Sequence edits in a minibinder against a DUF3168 domain-containing protein

The target was a DUF3168 domain-containing protein from a Cellulosimicrobium species.

Target sequence: MNVDDKVLVTRVIEVLADRCGWAWRPAGPAYTEADDVGLYYGPIGTTPNRAVGVTLYAADDGMAEGALSVRRVQLRFRGAPRDPSSPDELASRAFDALAGLSRVAGFAVVTPGPRGAPMGVDGNHRSARADSYQIIIDLPED

Starting binder sequence: NPDYKKMVKEILKALRRAVKERGDPDDMKEFDKMYKKIKELYKSGKLNKRKASKMLRDFLRKLRQ

Backbone model:
């Protein structure tokens, strides 16, 4: 009985899409500038300006033969051009959606890790920030 | 498995933060009961991977949406 890492990351994205109202279109069509905020599995694409990427960066399956496990995900927030506060706004909405969440999308509980890592400014003057979350998984025994 | 104690500590820290974020005092009381019991077993040398896993999973299953 093991956690599927692709499914886990996708479920985080789906919770964010549902609770924050952000676009998630893994099968298309591609995002355009008409999309307010676009969600990405892993690396953020060029469009739209405001975007959130979700990446798994650590896993620990050391208890109950993998049924009780910890996963760590990083959310990367890219903000609007020339607005250094924009990533913080996105991060606050994600925090409200995720922190303390339990018994949703197969998560036993979600808790914030380190938050607010500055990720620089790109060639289009869009600031970025990264926040970490820990996800505890308790897989069913049935 | 010597690494299970590290994972137990990490899970307890995460659960304490999560219970604080949820803001339900009954959840905090249940967390404190479990935490005390785990500490007592650890101090008396009676904690093992199986007991720790059971107590953590029992607590997790009590948490509601």
């Amino acid at each position: 009985m093991n956690v599927d890492d692709k499914v886990l990351v996708t479920r985080v994205i789906e919770v964010l899409a549902d609770r924050c109202g952000w676009a998630w279109r893994p099968a298309g069509p591609a995002y355009t500038e008409a999309d307010d905020v676009g969600l990405y599995y892993g690396p953020i694409g060029t469009t739209p300006n405001r975007a959130v990427g979700v990446t798994l960066y650590a896993a620990d399956d050391g208890m109950a033969e993998g049924a009780l496990s910890v996963r760590r995900v990083q959310l990367r927030f890219r903000g609007a051009p020339r607005d250094p506060s924009s990533p913080d706004e996105l991060a606050s909405r994600a925090f409200d959606a995720l922190a303390g969440l339990s018994r949703v999308a197969g998560f036993a509980v979600v808790t914030p890790g380190p938050r607010g890592a500055p990720m620089g400014v790109d060639g289009n003057h869009r600031s970025a920030r990264a926040d970490s979350y820990q996800i505890i998984i308790d897989l069913p025994e049935d | 498995n010597p690494d299970y104690k590290k994972m137990v500590k990490e899970i307890l820290k995460a659960l304490r933060r999560a219970v604080k974020e949820r803001g339900d005092p009954d959840d905090m009381k249940e967390f404190d009961k479990m935490y005390k019991k785990i500490k007592e077993l650890y101090k008396s040398g009676k904690l093992n991977k199986r007991k720790a896993s059971k107590m953590l999973r029992d607590f997790l299953r009590k948490l509601r949406q």

Every structure and outcome described here was predicted by computation, and none was measured.

Round 1. Editing M to L at position 7, in helix 1, gave a poorer predicted binder than the starting design, which remained the reference. M7 had rested against target D60, G62, M63 and S69, whereas the edited binder could not be placed with confidence. The flexible, unbranched methionine may fit this surface better than leucine, although no reliable new contacts were available to confirm this.

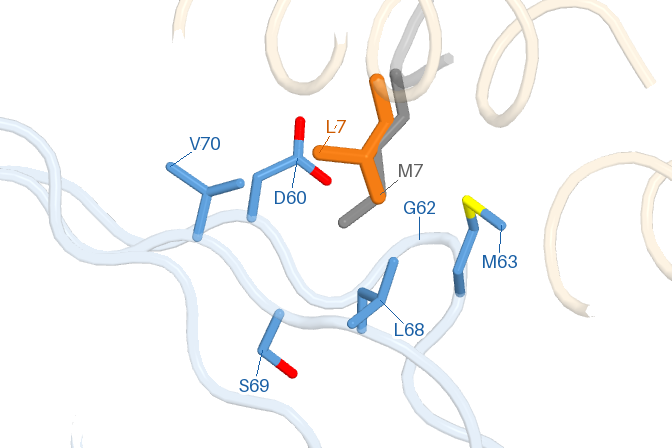
M to L at position 7, with the old side chain in gray, the new one in orange and target residues, including D60, G62, M63 and S69, in blue. These views use one predicted model apiece and draw its polar contacts as dashes; some don't hold up in repeat predictions, and the text doesn't count them.

Round 2. An edit of R to I at position 17, in helix 1, left predicted binding about the same and was not kept. Isoleucine preserved the packing against target P112 but could not form arginine's hydrogen bond to that residue's backbone, suggesting that the bond was dispensable. Elsewhere, binder E10 moved away from the like-charged target D60, and binder K49 lost its packing with target M63.

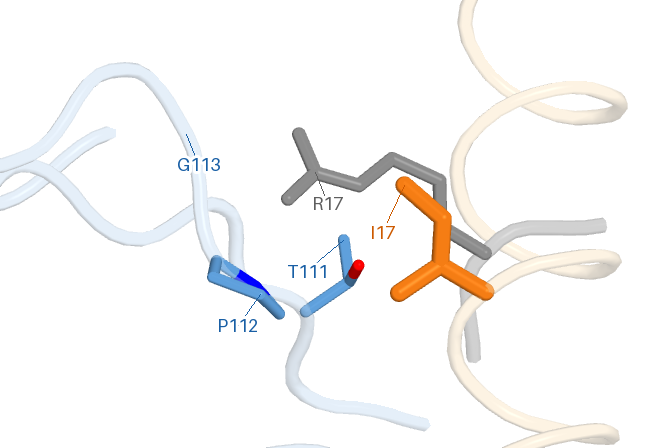
R to I at position 17, beside target T111, P112 and G113.

Round 3. The edit of R to K at position 22, in helix 1, was predicted to diminish binding, so the reference stood. R22 had lain against target G100 and hydrogen-bonded to target S102; with lysine, no dependable pose emerged. Since both side chains are positive, arginine's reach and broad hydrogen-bonding group probably mattered beyond charge alone.

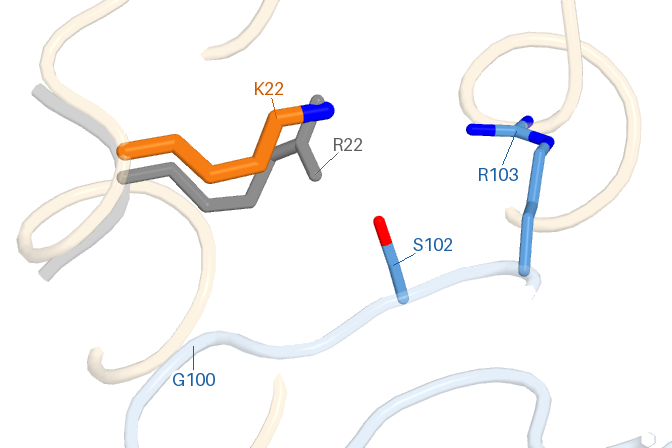
R to K at position 22, with target G100, S102 and R103.

Round 4. With E changed to I at position 21, in helix 1, the design was superior by the score and became the reference. Glutamate had contacted target F95 and A99, while isoleucine lay against target A99 and P112. These neighbors are nonpolar, so a hydrocarbon plausibly suited them better than a carboxylate, which is costly to remove from water. Binder R22 gained a hydrogen bond to the backbone of target G100, and binder R22 and R64 both lost theirs to target S102.

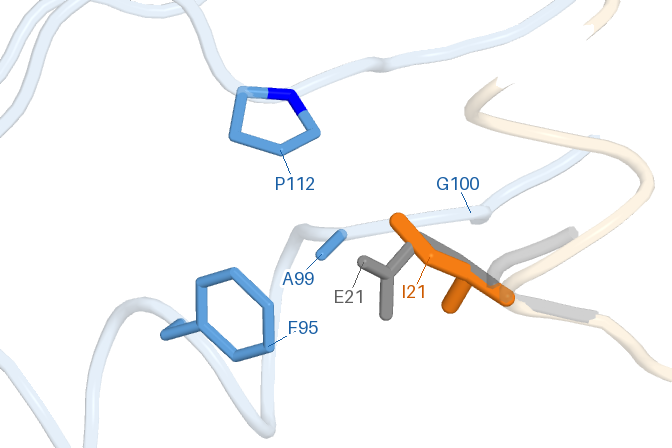
E to I at position 21, near target F95, A99, G100 and P112.

Round 5. Two edits, R to I at position 17 and Q to P at position 65, together produced a better predicted binder, and both were carried forward. R17 had only grazed target T111, P112 and Q134 in this reference, whereas I17 settled against P112. At the binder's C-terminus, contact shifted from target V104 to R103. Closer nonpolar packing and a stiffer tail could each have helped. The position 17 edit had been neutral alone, but in a different background, so the gain could not be assigned to either edit.

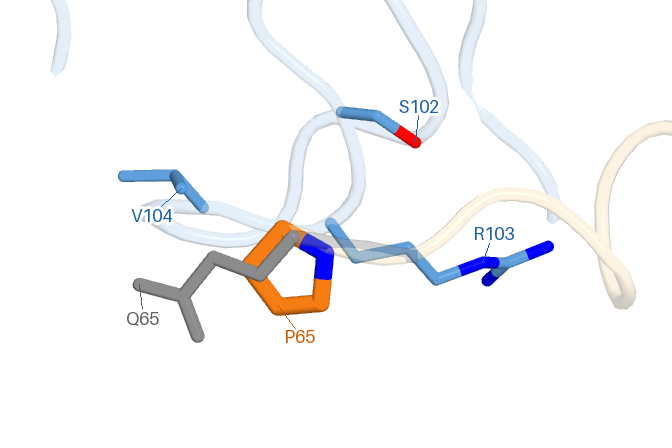
Q to P at position 65, with target S102, R103 and V104.

Round 6. Combining S to K at position 44 with L to M at position 60 made no clear difference to predicted binding, and neither edit was retained. Position 44, in helix 2, had no persistent target contact in either form. In helix 3, M60 kept leucine's packing with target V109 and I136 but lost the contact with target A108 and a backbone hydrogen bond to target R103. Binder R57 gained contact with target E141. The nonpolar patch appeared to tolerate another hydrophobic residue.

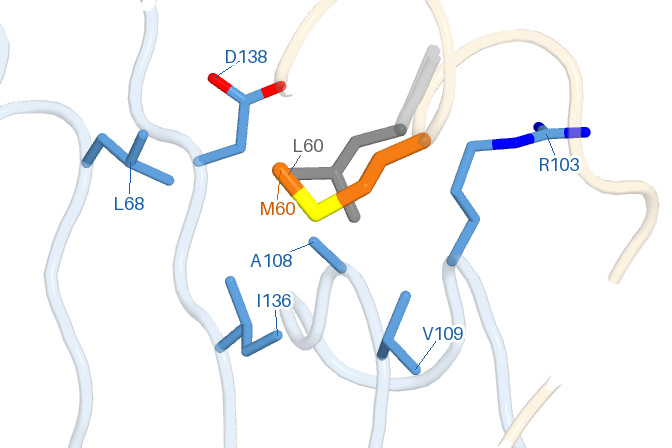
L to M at position 60, with target residues including R103, A108, V109 and I136.

Round 7. After an edit of L to I at position 56, in helix 3, the design was level with the reference by the score and was set aside. Both isomers packed against target L68, which seemed to accept either branching pattern, although binder L60 lost its contact with target V109.

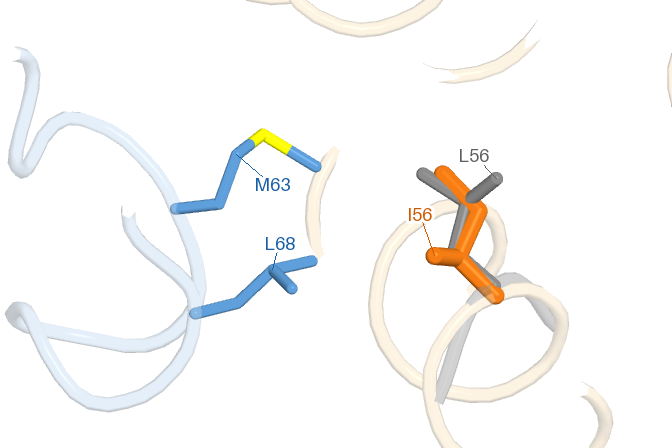
L to I at position 56, beside target M63 and L68.

Round 8. Changing A to I at position 14, in helix 1, was predicted to boost binding, and this design became the reference. Alanine had reached only target T111, whereas isoleucine also met target V70, Q134 and I136. The larger side chain probably filled spare room over the target's strands and buried more nonpolar surface. Binder M7 and I17 gained contacts with target V70 and T111, respectively, while binder K49, R57 and L60 lost interactions with target G62, A64 and I136.

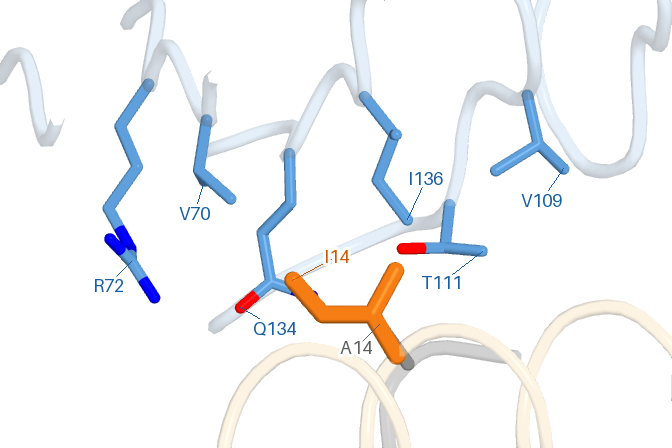
A to I at position 14, among target residues including V70, T111, Q134 and I136.

Round 9. An edit of P to H at position 65 was inferior by the score, and proline stayed. P65 had packed against target R103, but histidine only brushed target S102. Loss of that packing, perhaps together with a more mobile tail, was a likely cause.

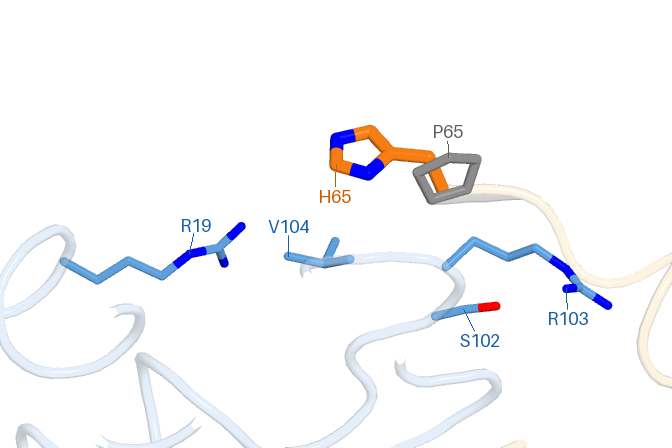
P to H at position 65, with target R19, S102, R103 and V104.

Round 10. Editing Y to F at position 4, in helix 1, yielded a comparable predicted binder, and the reference was unchanged. Tyrosine had leaned on target M63, while phenylalanine made only glancing contact with target G62 and M63. Neither the hydroxyl group nor the closer packing appeared to contribute much.

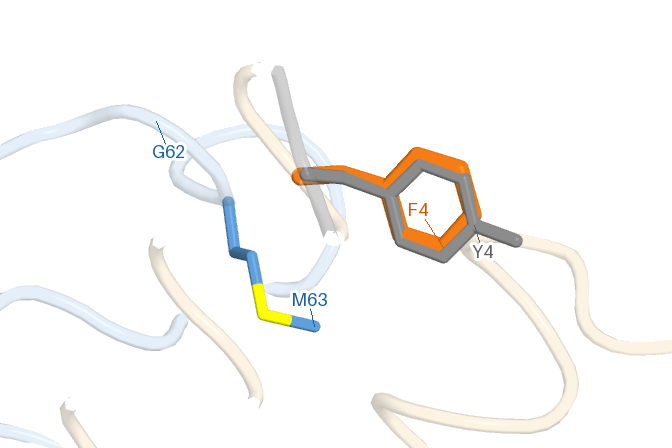
Y to F at position 4, near target G62 and M63.

Round 11. The edit of P to S at position 2 had no appreciable effect on predicted binding and was not adopted. Neither residue, at the start of helix 1, engaged the target consistently, in keeping with a position outside the interface.

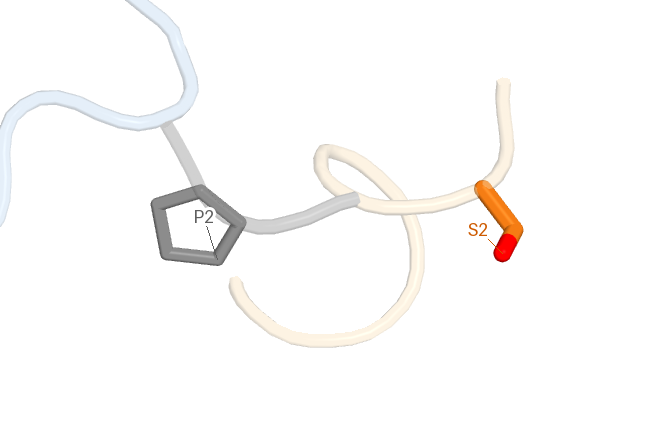
P to S at position 2, with the old binder overlaid on the new pose and no target residue near enough to draw.

Round 12. Changing A to L at position 52, in helix 3, gave a far poorer predicted binder, which was discarded. Alanine had lightly touched target M63, and leucine made no lasting target contact. In helix 1, binder M7 lost target S69 and V70, binder I11 lost target V70, and binder E10 approached the like-charged target D60. The local contacts did not explain so large a drop, but the added bulk may have disturbed how the binder's helices packed together.

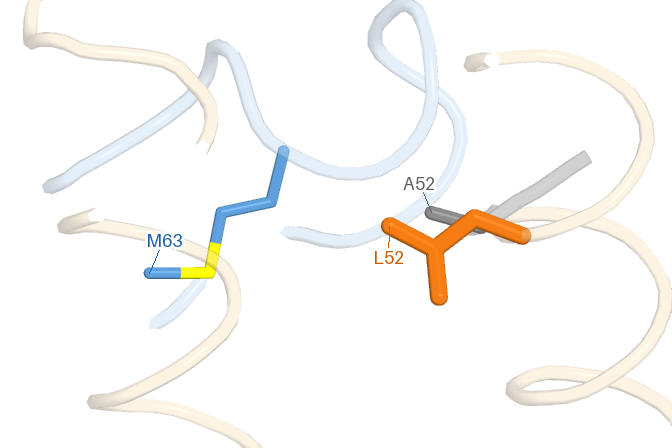
A to L at position 52, with target M63.

Round 13. With R changed to P at position 64, in the C-terminal loop, the design was superior by the score and replaced the reference. R64 had sat close to target R103, another positive residue. Proline removed that pairing and accepted a hydrogen bond from target S102 through its backbone. Relief of repulsion and a more rigid loop were both plausible contributors. Binder R57 and L60 regained target A64 and I136, respectively, while binder M7 lost target V70.

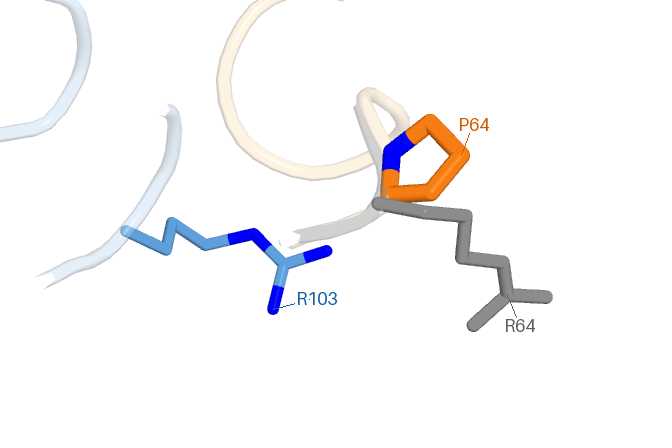
R to P at position 64, beside target R103.

Round 14. The paired edits of I to G at position 17 and K to P at position 49 were predicted to diminish binding, and both were dropped. I17 had covered target T111 and P112, whereas glycine scarcely reached T111. In helix 3, position 49 traded faint contacts with target G62, M63 and A64 for packing against target E65. Binder R57 and L60 again lost target A64 and I136. Reduced packing or weakened helices, a common cost of glycine and proline, could have been responsible, but the two edits were not separated.

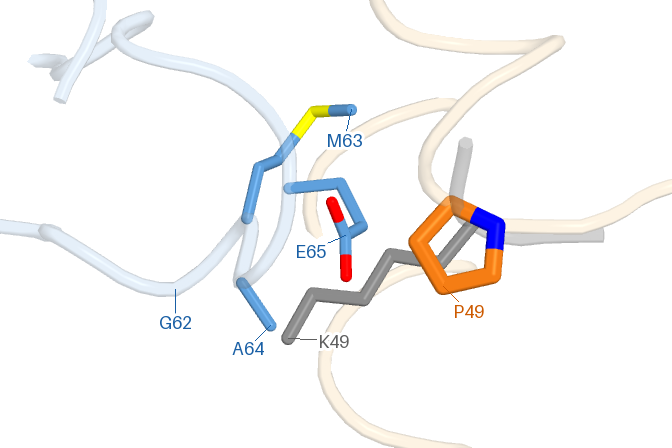
K to P at position 49, with target G62, M63, A64 and E65.

Round 15. An edit of I to R at position 11, in helix 1, was far inferior by the score and was rejected. Isoleucine had nestled against target L68 and V70. Arginine contacted target M63 and V70, formed a salt bridge with target D60 and hydrogen-bonded to the backbones of target D60 and L68. Meanwhile, binder M7 lost target D60 and S69. The new polar bonds apparently could not repay the cost of putting a charge in a hydrophobic site and disrupting the neighboring packing.

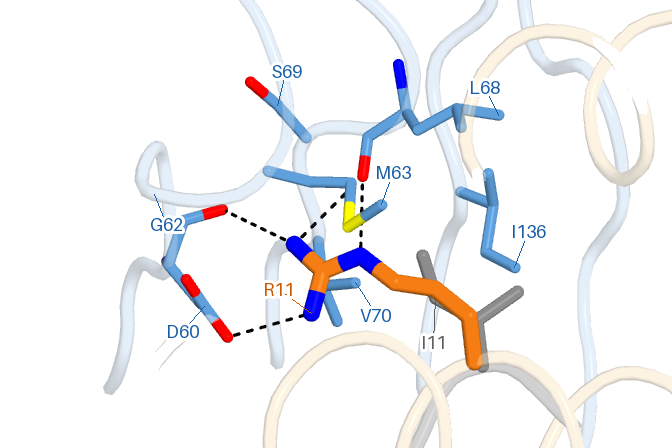
I to R at position 11, among target residues including D60, M63, L68 and V70.

Round 16. Editing L to K at position 60 was predicted to diminish binding sharply, so leucine was kept. L60 had covered target A108, V109 and I136; lysine instead lay against target L68 and A108 and formed a salt bridge with target D138. Binder M7 and I11 also lost target S69 and V70, respectively. Given the tolerance of methionine in round 6, this site seemed to need hydrophobic coverage that a salt bridge could not replace.

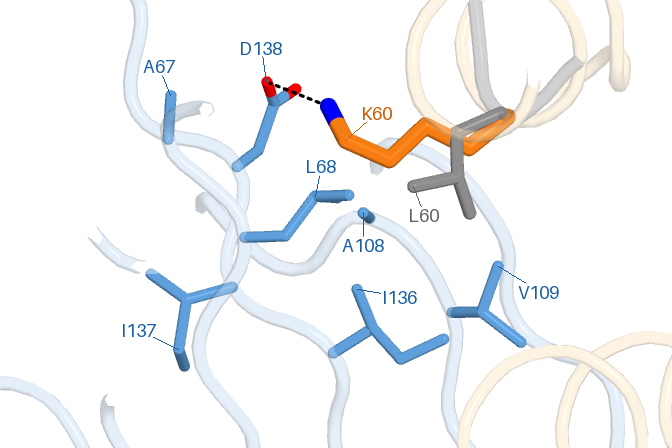
L to K at position 60, with target residues including L68, A108, V109, I136 and D138.

Round 17. Changing S to A at position 53, in helix 3, left the design about equal by the score, and the reference stood. Both residues only skimmed target M63, A64 and L68, so the serine hydroxyl probably did little at the interface. Binder M7 gained contact with target V70 without evident benefit.

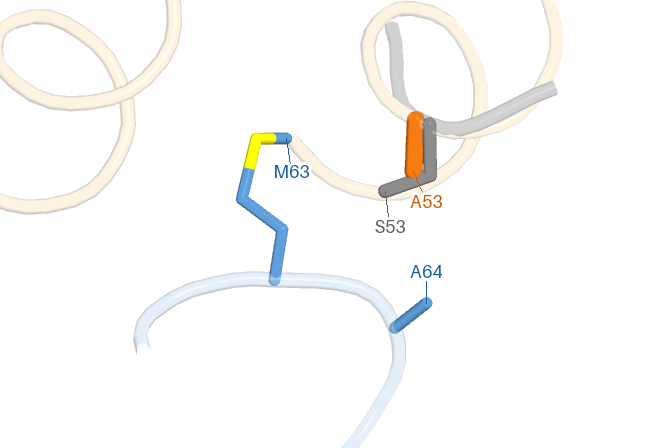
S to A at position 53, near target M63 and A64.

Round 18. The edit of R to K at position 50, in helix 3, produced a similar predicted binder and was not carried forward. The positive charge was conserved, and neither side chain held a stable contact with the target.

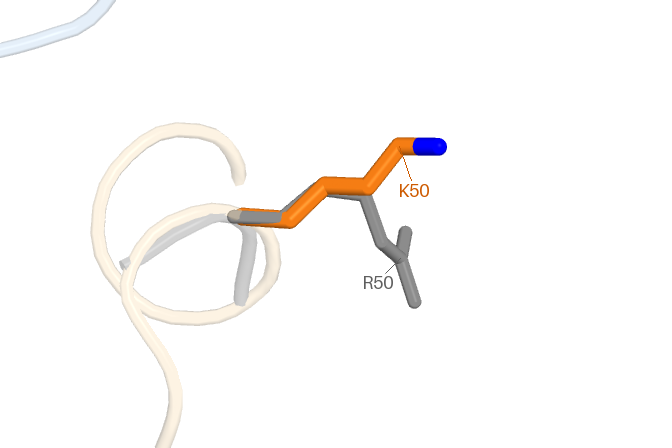
R to K at position 50, with no target residue close enough to show.

Round 19. Editing L to I at position 15, in helix 1, left predicted binding essentially unchanged, and the reference was retained. Either residue packed against target I136. Binder M7 exchanged target S69 for V70 and binder A18 gained target V109, while binder R57 and L60 lost target A64 and I136. These shifts may have offset one another.

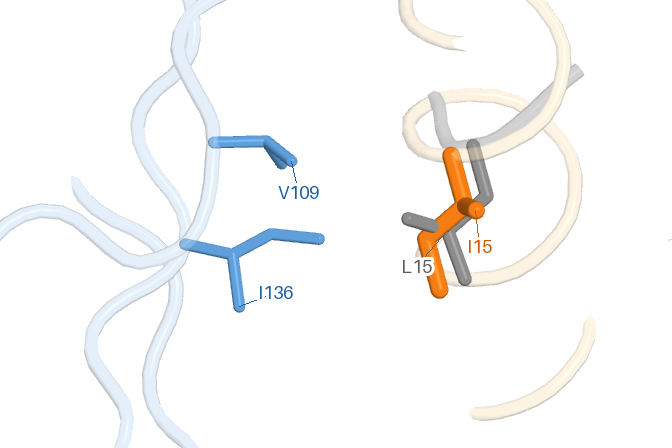
L to I at position 15, beside target V109 and I136.

The best design was the reference established in round 13. It carried A to I at position 14, R to I at position 17, E to I at position 21, R to P at position 64 and Q to P at position 65. It was a far better predicted binder than the starting design, and its interface was modelled with confidence.

Final binder sequence: NPDYKKMVKEILKILRIAVKIRGDPDDMKEFDKMYKKIKELYKSGKLNKRKASKMLRDFLRKLPP

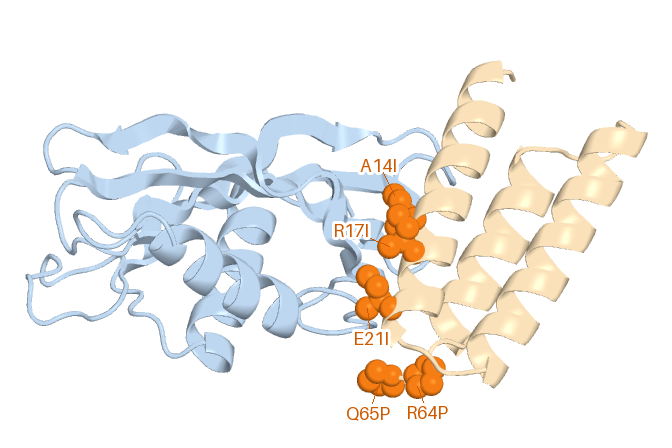
The whole final complex, with the target in pale blue, the binder in pale orange and side chains that differ from the start as orange spheres.

Overall, the predictions favored a hydrophobic face on helices 1 and 3 laid across the target's strands and adjoining loops. On helix 1, this meant methionine at position 7 near target M63, isoleucine at 11 against target L68 and V70, isoleucine at 14 over target V70, T111 and I136, and isoleucines at 17 and 21 around target P112. Binder positions 15 and 56 accepted leucine or isoleucine, and position 60 favored a nonpolar side chain over target V109 and I136.

Polar contacts bordered this face. Arginine was preferred to lysine at binder position 22, near target G100, while binder R57 and R61 formed salt bridges with target D138, although neither was tested by an edit. Beside target S102 and R103, the predictions favored prolines at binder positions 64 and 65. They argued against arginine at 64, histidine at 65, and glycine at 17 combined with proline at 49. Most strongly, they disfavored the bulk of leucine at 52 and positive side chains at 11 or 60, even when those charges found a salt-bridge partner.